The binder covers a mixed surface on RimI, the ribosomal protein S18 acetylase of Marinococcus. Helices, strands and loops all contribute, presenting aromatic side chains and methionines among charged groups. The 64-residue minibinder lays its third helix across this surface, flanked by its second helix and C-terminal loop.

Target sequence: MIRLVQEEDYEAVRRVAELTWEHTYKNLIPARTREAFIDAAYSKKMFDVKRGESIFLAAVTESVLIGYINVLQQEEAELAALYVLPEYQRAGWGQKLFDAGMEYISAEKKTVTVYVEEGNTRAEAFYEKQGFRETERFTEMFMATPLKTIKMERGLPR

Starting binder: SEIARRANMLVEQLAEFRERAKGNVAFLKSLDFDKLSEEEQEDALALILVLKDFGFHPKFKEEQ

Folding the sequences together gives this model.
């Protein structure tokens, strides 16, 4: 089922973030960096910020939280995270999370944006299948390990 | 009520976070990355990733 992330989901959400980041970025982002990111972005404080200020939905099967989506709403919508545990991928959970996330977006928003690391072809293909297209490429860190990012956008049907 | 109390706390935290994020973007843009140690570069990347997670996407010039 898809539902709102609850306060009690903190440890489960953090676990999904840790495991999916290791699986996805093990060879792209240093371990020290991944740990520092998780400690900051998935601290209890920032988890509460996500719950209070963004669209934050969980995928739950057999009482286990196995994925989540986070959508930010500023001037337009931004899909900040869409993660499914590796063993539950290719079973339609990503699509269910995405569809539910899109339904929560405020009616006045005209587009949704996602940022994908260059080389993450699985994520690129997923978003292309949802109707996203590339609009820009840029570097977010120039000197150490270049983080090259693809901005992708889709119109919202409304 | 408890719901109102929590909402007020999160609103206050978000406003503070947004102002801190703007300062962190300005700080990152002021750095001479060539002079940073490997650990400092890894920490700077972690800060960038945190900013991205909350919708702040600094763009650095590629002319160098």
């Amino acid at each position: 089922m898809i539902r709102l992330v609850q306060e009690e989901d903190y440890e489960a959400v953090r676990r999904v973030a840790e495991l999916t980041w290791e699986h996805t970025y093990k060879n792209l982002i240093p371990a020290r960096t991944r740990e520092a990111f998780i400690d900051a972005a998935y601290s209890k404080k920032m988890f509460d910020v996500k719950r209070g200020e963004s669209i934050f939905l969980a995928a739950v099967t057999e009482s286990v939280l196995i994925g989540y989506i986070n959508v930010l709403q500023q001037e337009e919508a931004e899909l900040a995270a869409l993660y499914v545990l590796p063993e539950y991928q290719r079973a339609g959970w990503g699509q269910k999370l995405f569809d539910a996330g899109m339904e929560y977006i405020s009616a006045e928003k005209k587009t949704v944006t996602v940022y994908v690391e260059e080389g993450n072809t699985r994520a690129e293909a997923f978003y292309e299948k949802q109707g996203f297209r590339e609009t820009e490429r840029f570097t977010e860190m120039f000197m150490a390990t270049p983080l090259k990012t693809i901005k992708m956008e889709r119109g919202l049907p409304r | 009520s408890e719901i109102a109390r929590r909402a007020n706390m999160l609103v206050e935290q978000l406003a503070e976070f947004r102002e801190r994020a703007k300062g962190n973007v300005a700080f990152l843009k002021s750095l001479d990355f060539d002079k940073l140690s490997e650990e400092e570069q890894e920490d700077a990347l972690a800060l960038i990733l945190v900013l991205k997670d909350f919708g702040f996407h600094p763009k650095f010039k590629e002319e160098q």

All structures and binding effects described here are computed, not measured. Each variant is made from the parent, meaning the best design so far. Target residues are marked as RimI's or the target's; all others belong to the binder.

## Variant 1: F33Y/I48V/P58V

Problem: What follows from F33Y/I48V/P58V, which alters two loop residues and shortens a side chain in helix 3?

Solution: The modelled interface improves, and this variant becomes the parent. Y33 rests against RimI's M141, which F33 only grazes, while V48 still meets RimI's E140 and V58 stays peripheral. Binder A44 also reaches the target's M141, although E42 loses its salt bridge to RimI's R32 and H57 its hydrogen bond to RimI's E140. Better cover for the methionine may outweigh those losses, but no single mutation can take the credit.

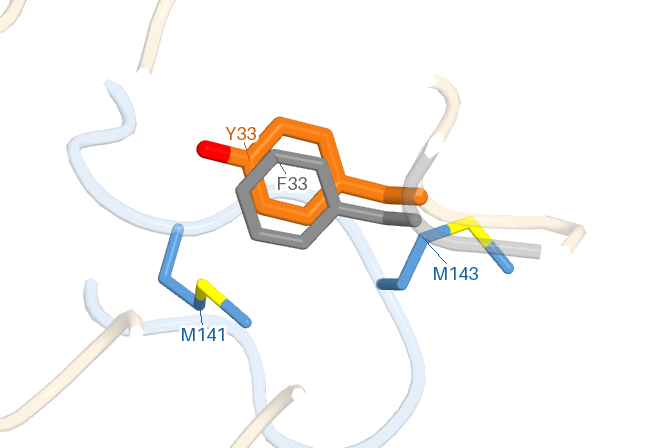
F33Y beside RimI's M141 and M143, with the old side chain gray, the new one orange and target residues blue. Only one of the repeated predictions is pictured each time, with dashes for its possible hydrogen bonds; a bond that most other predictions lack is treated as absent in the text.

## Variant 2: L10T

Problem: L10T puts a smaller, polar residue in a binder loop. Does it matter?

Solution: Predicted binding is essentially unchanged, so the parent stays. Neither leucine nor threonine makes lasting contact with the target in this background.

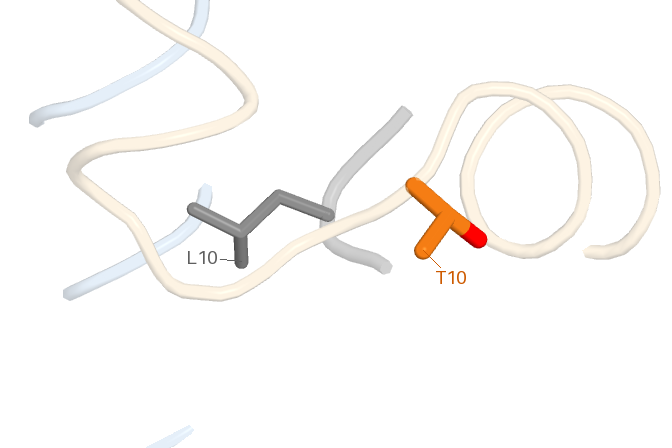
L10T, with the old binder laid onto the new pose and no target residue close enough to draw.

## Variant 3: Q13V

Problem: What happens when Q13V replaces a loop glutamine with a compact hydrophobic residue?

Solution: The modelled interface holds level, and the mutation is dropped. Glutamine has no stable partner, and valine merely brushes RimI's K45, probably burying too little surface to count.

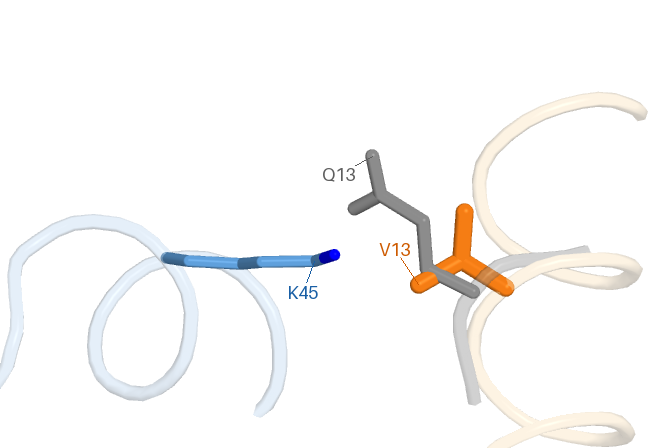
Q13V near RimI's K45.

## Variant 4: L49F

Problem: How does helix 3 take the aromatic ring introduced by L49F?

Solution: There is little predicted effect on binding, and L49 stays. Leucine sits against RimI's W21, I29 and F37; phenylalanine keeps these and adds the target's T33, E117 and L147. Meanwhile, binder E62 loses its hydrogen bond to RimI's T139. The hydrophobic patch apparently has room for a ring, but leucine already serves it adequately.

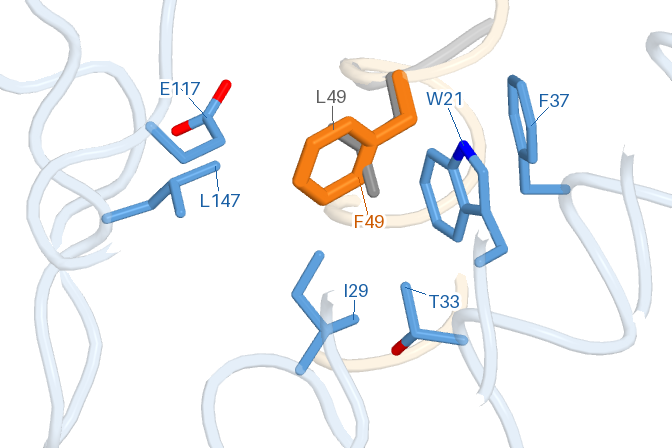
L49F among RimI's W21, I29, T33, F37, E117 and L147.

## Variant 5: A46Y

Problem: A46Y swaps a methyl group in helix 3 for a large aromatic side chain. What results?

Solution: The mutation is predicted to impair binding and is discarded. Alanine nestles against RimI's T33, whereas tyrosine reaches the target's A36, F37 and A40. Some polar contacts return elsewhere, but binder E42 loses its backbone hydrogen bond with RimI's T33, and E39 and F17 part from the target's R32 and M46, respectively. The extra bulk seems to disturb how the helix sits.

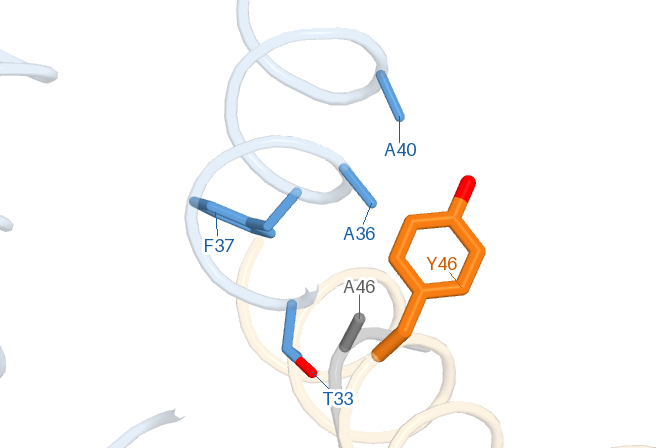
A46Y with RimI's T33, A36, F37 and A40.

## Variant 6: V48I

Problem: What does V48I do by restoring the starting residue in helix 3?

Solution: Computed binding hardly moves, so V48 remains. Both residues touch RimI's E140; isoleucine adds the target's M141, and binder E42 regains its salt bridge to RimI's R32. Either branched residue appears adequate, suggesting that I48V contributes little to the gain in variant 1.

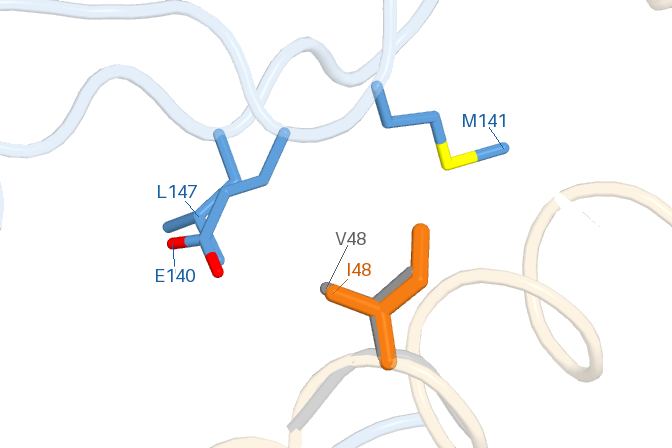
V48I beside RimI's E140, M141 and L147.

## Variant 7: F17T/A44D/L49E

Problem: F17T/A44D/L49E puts threonine in helix 2 and two acids in helix 3. How does the design fare?

Solution: The modelled interface deteriorates sharply, and the parent stands. In the parent, F17 meets RimI's M46, A44 meets RimI's M141, and L49 lies against the target's W21, I29 and F37. The variant cannot be placed reliably, so its contacts are unknown. Burying carboxylates against nonpolar groups is costly and is a likely cause, though the three effects cannot be separated.

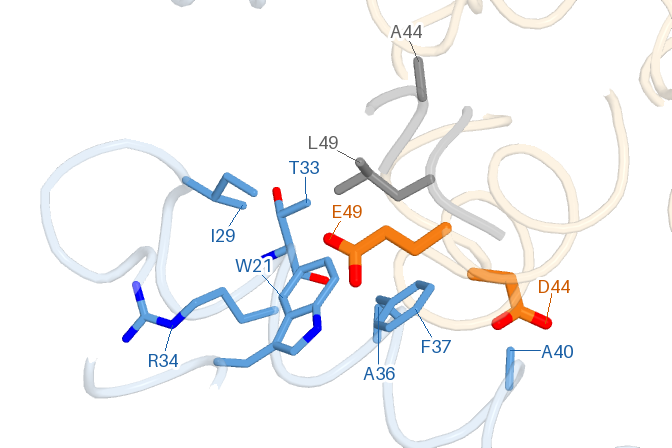
L49E and A44D laid onto the parent's pose, with RimI residues including W21, I29, T33 and F37.

## Variant 8: E62A

Problem: What is the effect of removing a charge from the C-terminal loop with E62A?

Solution: Binding is predicted to stay about the same, and the parent is retained. Glutamate forms a hydrogen bond to RimI's T139 and a salt bridge to its K148; alanine only skims the target's R137. Such polar contacts may be worth little where water competes for them.

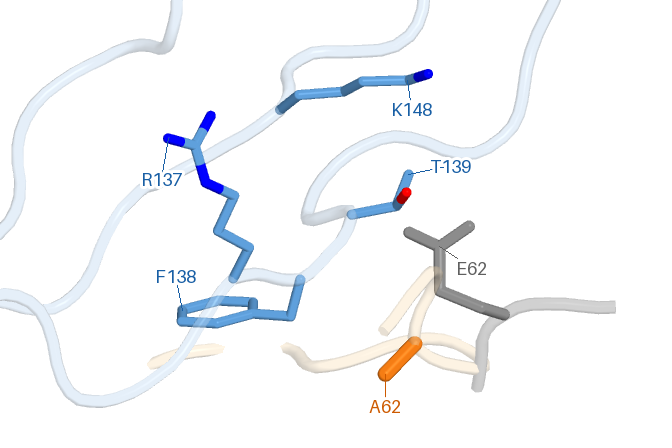
E62A near RimI's R137, F138, T139 and K148.

## Variant 9: G55R

Problem: G55R places arginine in the loop after helix 3. What happens?

Solution: It is predicted to impair binding severely and is not kept. Glycine lies just within reach of RimI's L72, Q74 and E78, while the arginine variant has no dependable binding geometry. The loop may need glycine's small size or backbone freedom, but the contacts do not settle this.

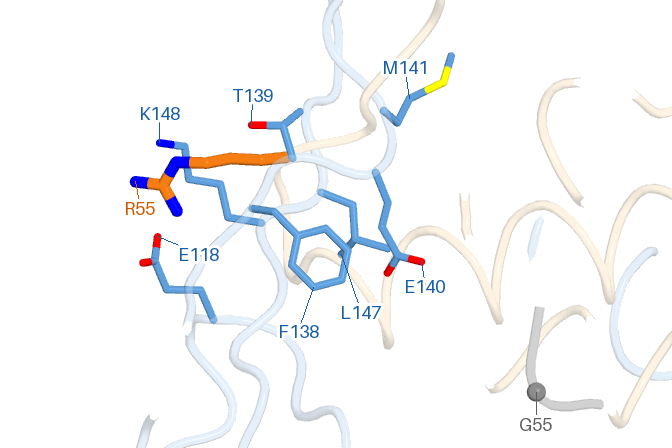
G55R laid onto the parent's pose, with RimI residues including E118, F138, T139 and E140.

## Variant 10: L45R/L49F/F54Y

Problem: How does helix 3 respond when L45R/L49F/F54Y adds a charge, a ring and a hydroxyl?

Solution: The modelled interface deteriorates greatly, so none is carried forward. In the parent, L45 contacts RimI's T33, M141 and L147, L49 occupies its hydrophobic patch, and F54 meets the target's A41, M46 and K50. No trustworthy arrangement emerges for the variant. Since L49F alone is neutral, suspicion falls on arginine in a largely nonpolar site, although F54Y or the combination could be responsible.

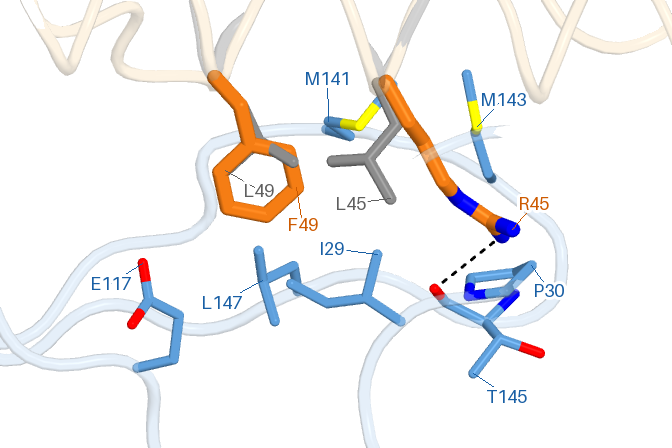
L49F and L45R with RimI residues including I29, P30, M141 and L147.

## Variant 11: Q13S

Problem: Q13S shortens the loop glutamine while keeping it polar. Does anything change?

Solution: The mutation is predicted to improve binding and joins the parent. Where glutamine has no persistent contact, serine lightly touches RimI's V49 and E53. Nearby, binder V11 gains the target's M46 and E12 forms a salt bridge with its K45. Farther away, H57 meets RimI's F138 and K59 escapes the like charge of RimI's K151, though E62 loses a hydrogen bond. The benefit looks indirect: serine may permit a loop shape that glutamine and valine do not favor.

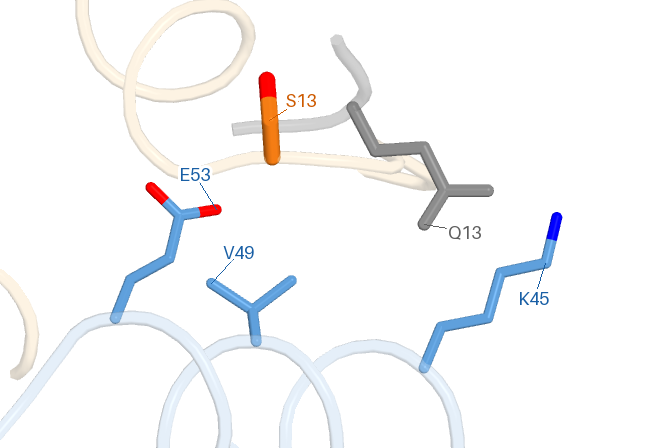
Q13S with RimI's K45, V49 and E53.

## Variant 12: L10T

Problem: What does L10T do in a parent that carries S13?

Solution: This time the modelled interface improves, giving a new parent. Threonine settles against RimI's K45, whereas leucine has no steady partner. Elsewhere, E63 gains the target's F142 and K52 loses a salt bridge to RimI's E117. Comparison with variant 2 suggests that S13 positions the loop so that threonine can reach the target.

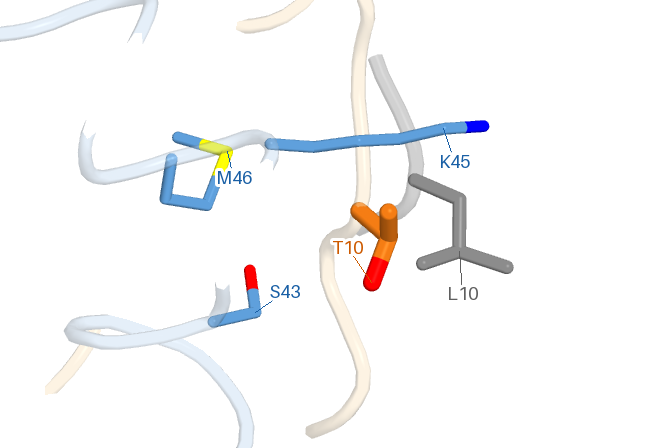
L10T beside RimI's S43, K45 and M46.

## Variant 13: F17V

Problem: F17V trades a ring in helix 2 for a smaller hydrophobic group. What follows?

Solution: Valine is predicted to impair binding, so F17 stays. Both residues touch RimI's M46, so the contacts alone do not explain the loss. A broad aromatic face may cover methionine better or support the binder's own fold.

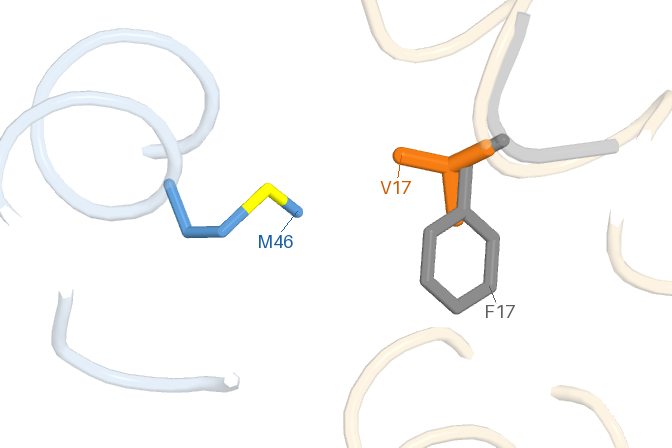
F17V next to RimI's M46.

## Variant 14: L14Y

Problem: What comes of enlarging a helix 2 leucine through L14Y?

Solution: The modelled interface is about as good as before, and L14 is kept. Tyrosine retains the backbone hydrogen bond with RimI's E53 but exchanges packing against the target's V49 and E53 for its Q74. Y33 gains RimI's M143, and K52 pairs with RimI's E117 again. Gains and losses appear to cancel.

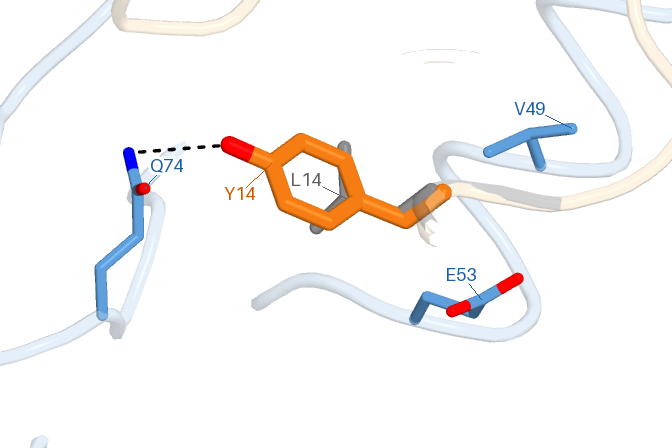
L14Y with RimI's V49, E53 and Q74.

## Variant 15: L45F

Problem: L45F makes a helix 3 residue larger but leaves it nonpolar. How does it compare?

Solution: Expected binding roughly matches the parent's, and the mutation is left out. Phenylalanine keeps RimI's T33, M141 and L147, loses its M143 and reaches its I29 and P30, while binder A44 leaves the target's M141. As at position 49, hydrophobic character may matter more than exact shape.

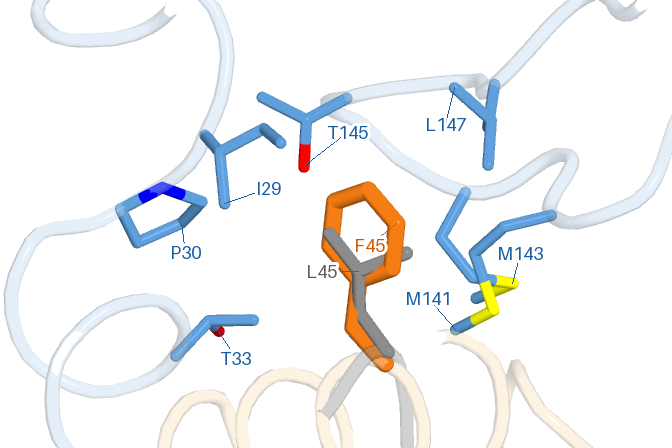
L45F among RimI residues including I29, P30, T33, M141 and L147.

## Variant 16: A44R/K61N/E62I

Problem: What results when A44R/K61N/E62I adds a charge to helix 3 and removes two from the C-terminal loop?

Solution: Predicted binding shows no real change, and the parent stays. Position 44 moves from RimI's M141 to its F142, where arginine hydrogen-bonds to the backbone. N61 loses lysine's faint contact, while I62 lies against the target's T139, F142 and P146. Y33 and F60 leave RimI's M141 as L49 gains it, so the set seems mainly to redistribute contacts.

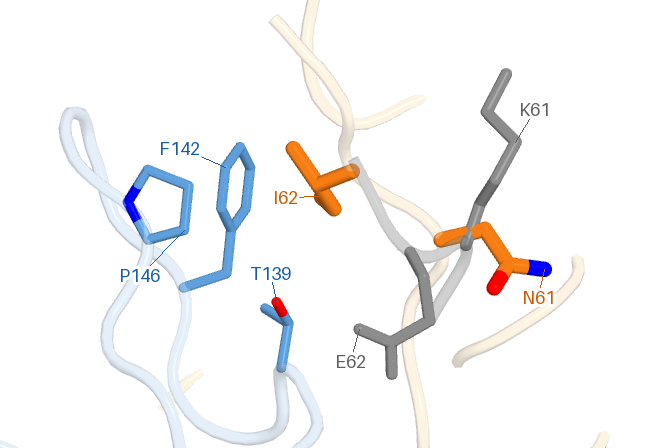
E62I and K61N near RimI's T139, F142 and P146, with the old binder laid onto the new pose.

## What the predictions favor

The best design is variant 12, which carries L10T/Q13S/F33Y/I48V/P58V and is predicted to bind far better than the start.

Final binder: SEIARRANMTVESLAEFRERAKGNVAFLKSLDYDKLSEEEQEDALALVLVLKDFGFHVKFKEEQ

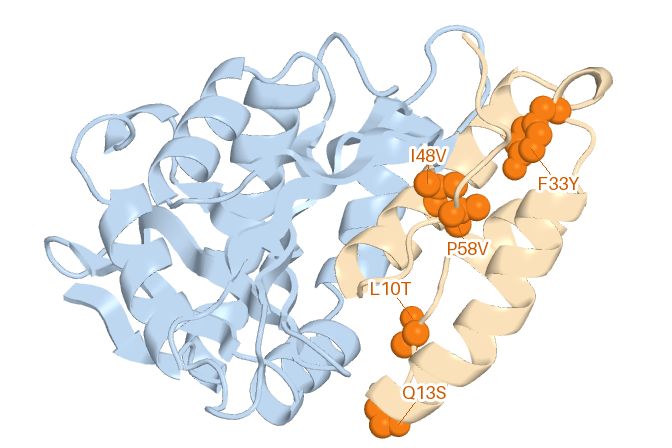
The final complex, with RimI pale blue, the binder pale orange and side chains that differ from the start as orange spheres.

The predictions favor a nonpolar face on helix 3. Leucine or phenylalanine suits position 45, against RimI's M141 and L147, and position 49, against its W21, I29 and F37. Alanine is preferred to tyrosine at 46, and valine or isoleucine serves at 48. Outside that helix, they favor aromatic F17 against the target's M46, glycine at 55, and the small polar pair T10 and S13.

Around this core, the model pairs binder D43, K52, D53 and K59 with RimI's R32, E140, K50 and E136, respectively, and joins the backbone of F60 to that of RimI's T139, though no variant tests these positions.

The predictions argue against bulk at 46, shrinking F17, arginine at 55 and, on the evidence of combined mutations only, charges at 45 or 49. Extra contacts alone often leave predicted binding unchanged, and a neutral mutation can be worth retesting once a neighbor has changed.